The surface that the nanobody covered was a largely hydrophobic, helical stretch of a bacterial DUF5679 domain-containing protein, bordered by a loop rich in glycine and cysteine. All structures and effects on binding described here were computed, not measured.

Target sequence: MTQQKPRPVPGVFKNVMVPIQLWLLGQGRCVGCGRDLGSGKSTPIKGVGQKIVCECGRVFIKEAKTNQYRRALLSEV

Starting nanobody: QVQLVESGGGLVQAGGSLRLSCAASGRTSSILIVGWFRQAQGKEREFVATILWGGTSTYYTNSVKGRFTISRDDATNTVYLQMNSLKPEDTAIYYCAAHVSADGVYFYSAENWNYWGQGTQVTVSS

Modelled complex:
């Protein structure tokens, strides 16, 4: 069930959340639950890198070229 | 539920120091990050600093880097904001906030900081 467009929360800045997610990914942490992504289930994706499934079920990619984590695209889930 | 209780605000001279505290209670095991925001009169609330719950990794807005330090005491579930070299532009109501992972689907939504303290006034006189 999707929530309707939320009312403004006092002073929370949407533009700060993207940098915070990038910071968490740079720390090797799941952006949802905070677990170490190095402990997630890793499976290779040909031509991309490693698919990482966190214990919480969220899916990330460790890019082969950069060794950096990013959120998985829908097609990569 | 998570409750956040702030303390340590007050009046301080420019160049001075102040330490804010945020005591967390309730379902603290579900917290991902705790952070500080501030709101000056007539301005939007802005992000100051955050710390990874259960870790030491920190992230700061540029205007406070080198002057402010966020830290956490595991034994007391308390987060601190040590504010040094304070400037009049640091004057604001400072809010402690927690992001809990229960609704990670909408990470970009305004509701991601799910729990907020009452705010504590910091006033820096010139």
């Amino acid at each position: 069930m999707t929530q309707q467009k939320p009312r403004p929360v006092p002073g929370v800045f949407k533009n700060v959340m993207v940098p915070i997610q990038l910071w968490l990914l740079g720390q090797g942490r799941c952006v949802g639950c905070g677990r170490d992504l190095g402990s997630g289930k890793s499976t290779p994706i040909k031509g991309v890198g490693q698919k990482i499934v966190c214990e919480c079920g969220r899916v990330f990619i460790k890019e082969a070229k950069t060794n950096q984590y990013r959120r998985a695209l829908l097609s990569e889930v | 539920q998570v409750q956040l209780v702030e303390s340590g605000g007050g009046l301080v001279q420019a160049g001075g120091s102040l330490r804010l505290s945020c005591a967390a209670s309730g379902r603290t095991s579900s917290i991902l990050i705790v952070g500080w925001f501030r709101q000056a009169q007539g301005k939007e609330r802005e992000f100051v600093a955050t710390i990874l719950w259960g870790g030491t990794s920190t992230y700061y807005t540029n205007s406070v880097k080198g002057r402010f330090t966020i830290s956490r005491d595991d034994a007391t579930n308390t987060v601190y904001l040590q504010m040094n070299s304070l400037k009049p532009e640091d004057t604001a109501i400072y809010y402690c906030a927690a992001h809990v992972s229960a609704d990670g689907v909408y990470f970009y939504s305004a509701e991601n900081w799910n729990y907020w303290g009452q705010g504590t006034q910091v006033t820096v006189s010139s």

Residues were numbered sequentially along each chain, without an antibody numbering scheme. At the start, the binder's I33, T50, S57, T58 and Y59 gathered around target W23. Framework F47 lay against target V16 and I20, and CDR3 reached target M17 and Q21. Each variant was built from and compared with the best design so far, called the template.

The change S57I, in CDR2, was expected to reduce affinity. The serine had rested against target W23 and Q27 and hydrogen-bonded to Q27. Isoleucine has no hydroxyl to keep that bond, a plausible cause, although the variant could not be placed reliably on the target.

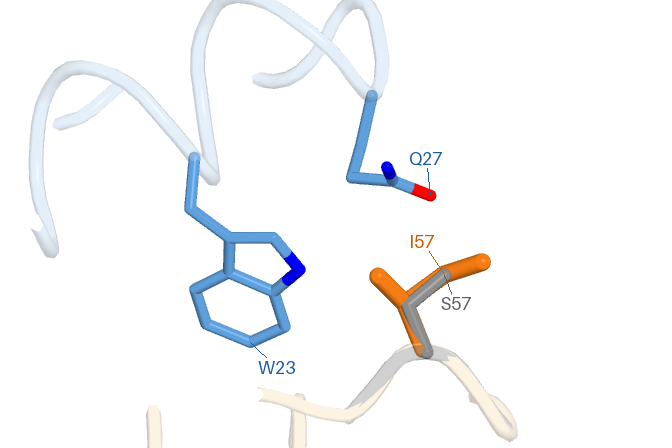
S57I laid onto the earlier pose near target W23 and Q27, with the old side chain gray, the new one orange and target residues blue. Dashes in these pictures mark polar contacts in a single prediction; the text goes by what most predictions agree on, which may be fewer bonds.

Together, L32K, L52K and N112P were expected to hurt. In CDR1, L32 had grazed target L24 and the V31–G34 loop; in CDR2, L52 had leaned on target R29; in CDR3, N112 had brushed target M17. No dependable pose emerged. A lysine beside an arginine could be repelled, and proline restricts a backbone, but no single change could be blamed.

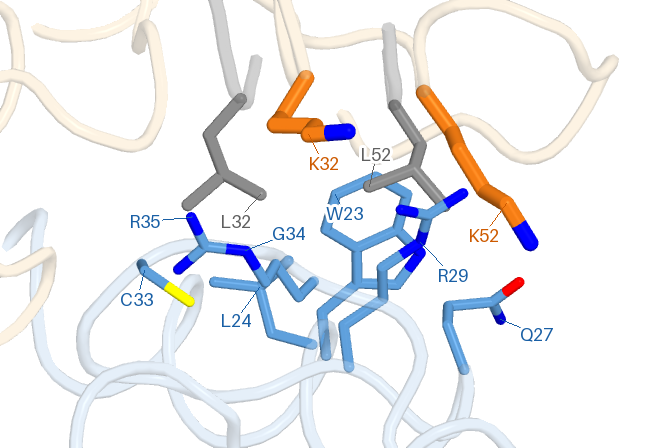
L52K and L32K near target W23, L24, Q27, R29 and the C33–R35 stretch.

A variant carrying L32I, T58S and H99Y was expected to enhance affinity, and it became the template. In a shifted pose, I32 settled against target L24, C33 and G34, while S58 lacked the backbone hydrogen bond that T58 had made to target W23. In CDR3, H99 had had no stable partner, but Y99 lay against target M17 and hydrogen-bonded to target Q21 and the backbone of V31. Binder A102 also gained a backbone bond with target G32. Tyrosine's long ring and polar tip seemed well suited to bridging helix and loop, though the three changes shared the credit.

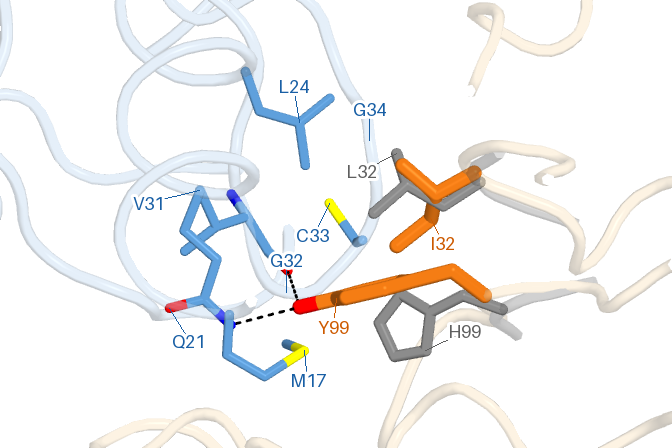
L32I and H99Y with target M17, Q21, L24 and the V31–G34 loop.

Y115T, in CDR3, was expected to leave affinity about the same, so the template stayed. Neither side chain touched the target consistently. Elsewhere, binder V105 gained a backbone hydrogen bond to target R58 and A102 lost its bond with target G32, perhaps an even trade.

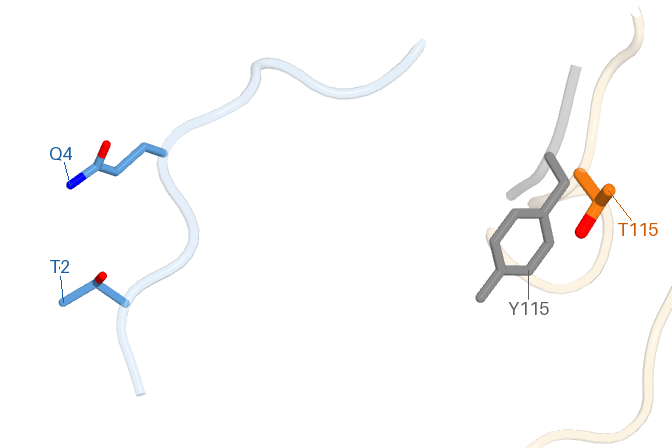
Y115T with target T2 and Q4.

With S58W, affinity was expected to fall. The serine had only skimmed target W23, whereas the tryptophan bonded to it through the backbone. However, binder F37 lost contact with target F13, and binder Y108 with target Q21. The bulky ring may have disturbed the wider fit for a bond that required no large side chain.

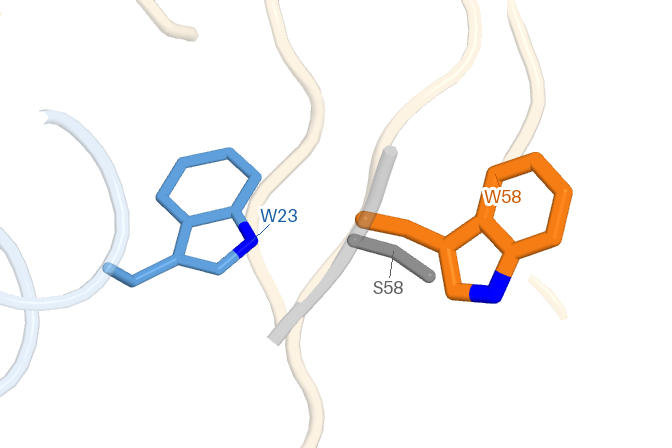
S58W beside target W23.

N112T was expected to help, and it was carried forward. The asparagine had made no lasting contact, while threonine, which has a methyl group, rested on target F13. The pose moved, and neighbouring binder E111 gained a backbone hydrogen bond to target Q21 and contacts with target V31 and G32. Some contacts were lost, including binder F37 on target F13, so the benefit probably came from reseating CDR3 as much as from the threonine itself.

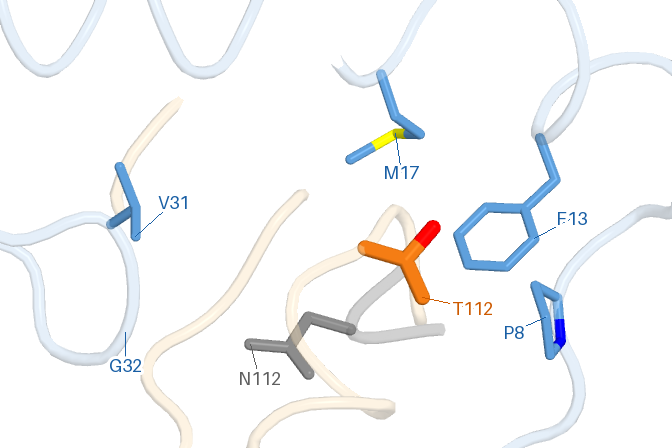
N112T with target P8, F13, M17, V31 and G32.

E111F was expected to reduce affinity sharply. Besides its newly gained contacts, the glutamate had formed salt bridges with target R58 and R71. Phenylalanine, which cannot pair with those charges, found no stable partner. The pose shifted, and binder Y99 lost its contact with target M17 and its bond to Q21, suggesting that the glutamate had anchored much of CDR3.

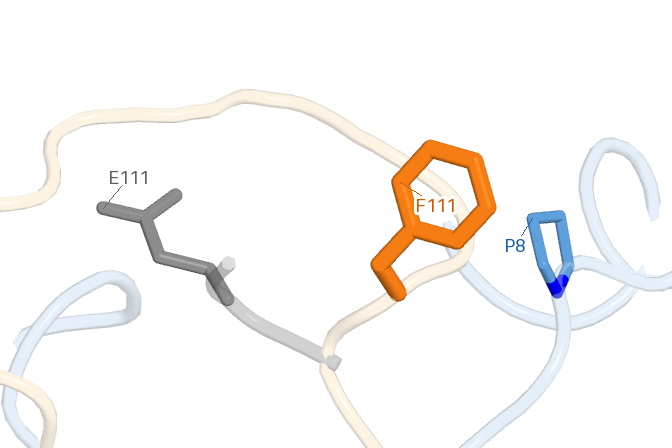
E111F with target P8, the old binder laid onto the new pose.

On the updated template, S57I was expected to hurt severely. The serine's remaining contact had been its hydrogen bond to target Q27, and with isoleucine the model again found no trustworthy placement. This pointed to a need for a small polar side chain here.

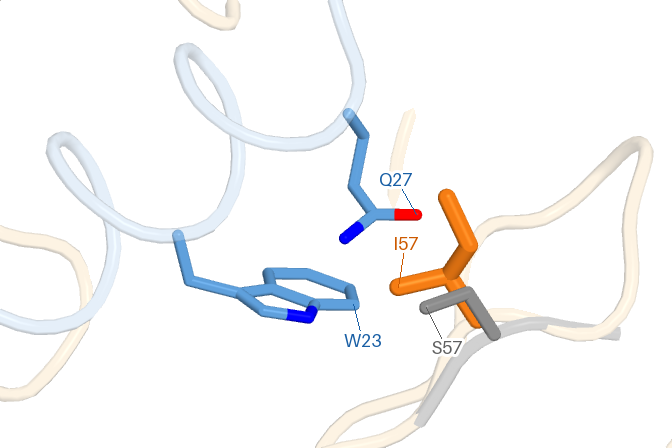
S57I laid onto the earlier pose near target W23 and Q27.

For L52F, the expectation was a large loss of affinity. The leucine had fitted against target W23 and Q27. A rigid, wider ring may have been hard to accommodate in this template, but the pose was too uncertain to show a cause.

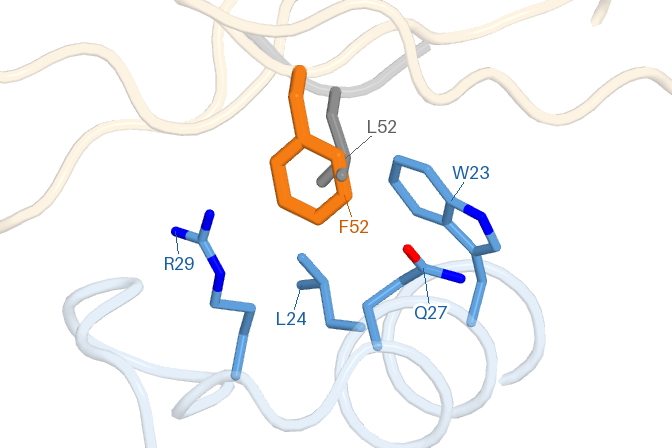
L52F with target W23, L24, Q27 and R29.

W113F, in CDR3, was expected to enhance affinity and gave the next template. Both rings lay on target M17 and I20, so the contacts did not explain the gain. Possibly the smaller, wholly nonpolar ring suited this greasy patch better.

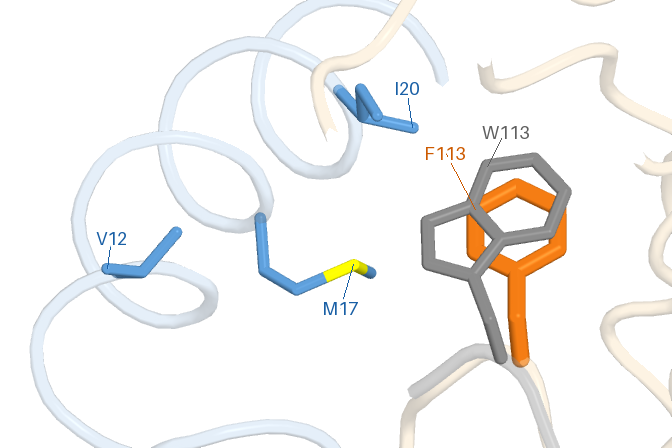
W113F with target V12, M17 and I20.

The combination of I33L, S58G and G104E was expected neither to help nor to hurt, and it was not kept. In CDR1, L33 retained the isoleucine's contact with target W23 and added L24. G58 grazed target W23 as serine had, and CDR3 position 104 stayed free of regular contacts. Binder S101 lost its hydrogen bond to the backbone of target C33, which may have offset the extra packing.

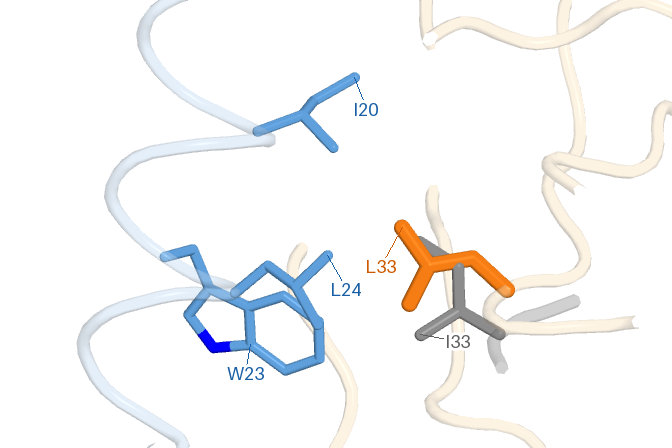
I33L with target I20, W23 and L24.

I32R, S57T and S58Q were together expected to hurt badly. The old residues had supplied, respectively, packing on target L24, C33 and G34, the bond to target Q27, and a light touch on target W23. The variant had no credible pose. A long, charged arginine seemed ill suited to the snug site of I32, but its effect was not isolated.

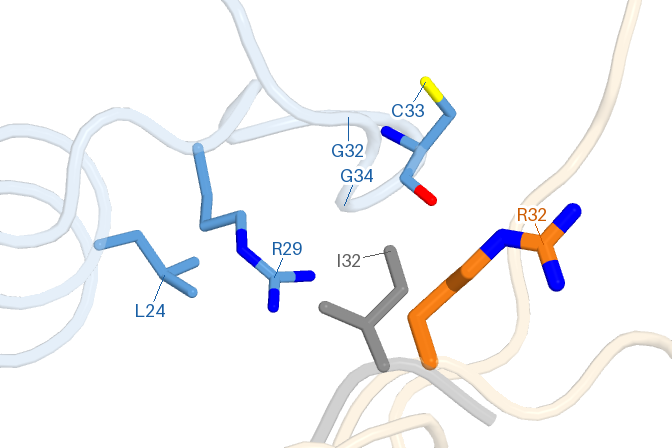
I32R with target L24, R29, G32, C33 and G34.

Reversing a charge with E111R was expected to reduce affinity. The backbone bond to target Q21 survived, but both salt bridges and the packing on target V31 and G32 disappeared, and binder Y99 left target L24. Along with E111F, this suggested that target R58 and R71 favored an acidic partner.

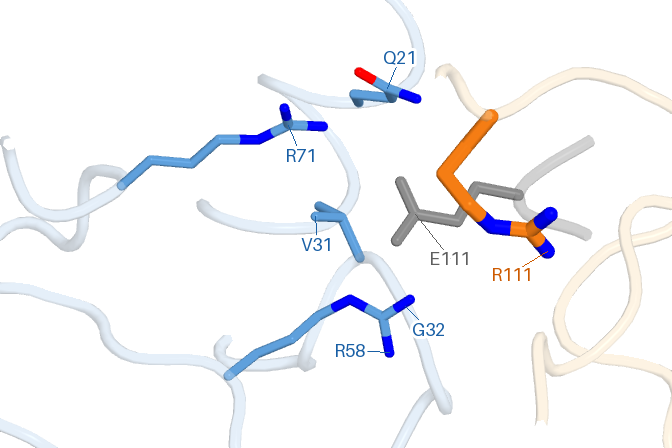
E111R with target Q21, V31, G32, R58 and R71.

A steep drop in affinity was expected from I33R. The isoleucine had pressed against target W23, and the arginine variant could not be positioned with confidence. Since leucine had been tolerated in a combination, burying a long charged side chain was the likely difficulty.

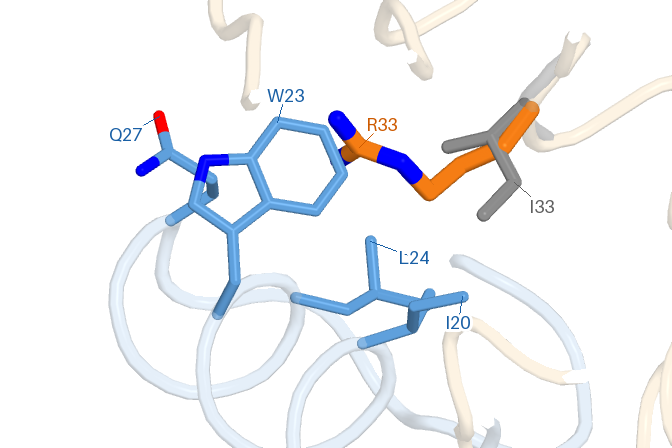
I33R laid onto the earlier pose near target I20, W23, L24 and Q27.

The changes I32N, I51F and S57V were expected to reduce affinity greatly. Asparagine put a polar group where I32 had packed on target L24, C33 and G34. Phenylalanine enlarged a CDR2 residue that had scarcely reached target W23, and valine removed the hydroxyl that had bonded to target Q27. With no reliable pose, any of them could have been responsible.

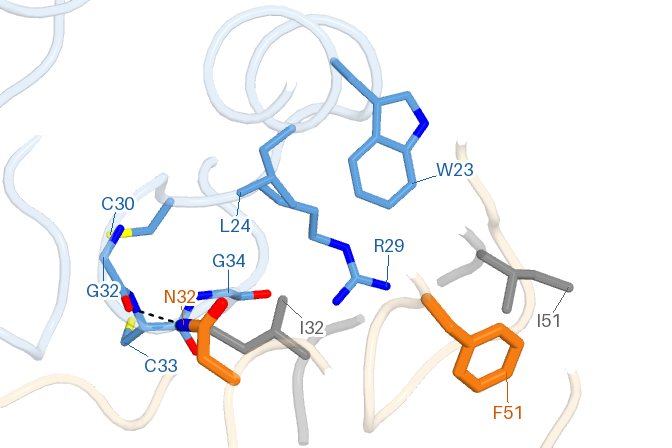
I32N and I51F with target W23, L24, R29, C30 and G32–G34.

Combining L52F with D103W and F107Y was expected to make little difference, and the template was retained. F52 kept the leucine's contacts with target W23 and Q27 and added L24 and R29. In CDR3, W103 exchanged a salt bridge with target R35 for packing on target E55 and C56, while Y107 lost the phenylalanine's contact with target R58. Phenylalanine at 52 could therefore fit in some settings, though it was unclear whether these companions or the earlier W113F allowed it.

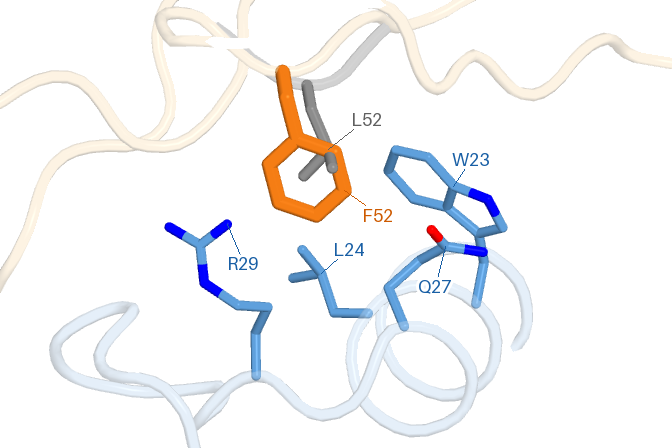
L52F with target W23, L24, Q27 and R29.

The best design overall was the template carrying L32I, T58S, H99Y, N112T and W113F. It had a confidently modelled interface and was expected to bind far better than the starting nanobody.

Final nanobody: QVQLVESGGGLVQAGGSLRLSCAASGRTSSIIIVGWFRQAQGKEREFVATILWGGTSSYYTNSVKGRFTISRDDATNTVYLQMNSLKPEDTAIYYCAAYVSADGVYFYSAETFNYWGQGTQVTVSS

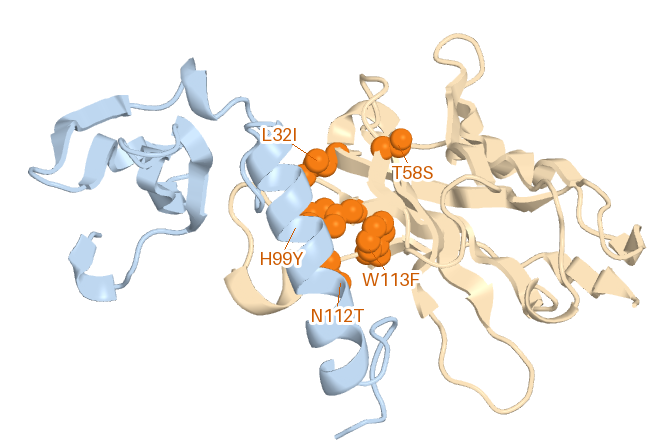
The whole final complex, with the target pale blue, the binder pale orange and the side chains that differ from the start as orange spheres.

For this target, the predictions favored nonpolar cover over the helical surface and well-placed polar groups at its edge. Binder I33, T50, L52 and Y59 surrounded target W23, I32 packed against target L24 and the loop, and the rings of F47, F113 and W116 covered target F13, V16, M17 and I20. The favored polar partners were serine at 57 for target Q27, tyrosine at 99 for target Q21 and the V31 backbone, and glutamate at 111 for target R58 and R71. Binder S101 and A102 held the target loop's backbone, and threonine was preferred to asparagine at 112. The predictions argued against arginine at 33, isoleucine at 57, tryptophan at 58, loss of the acid at 111 and phenylalanine at 52 as a lone change. Charged or polar residues at 32 also looked unfavorable, although they were tried only in combinations.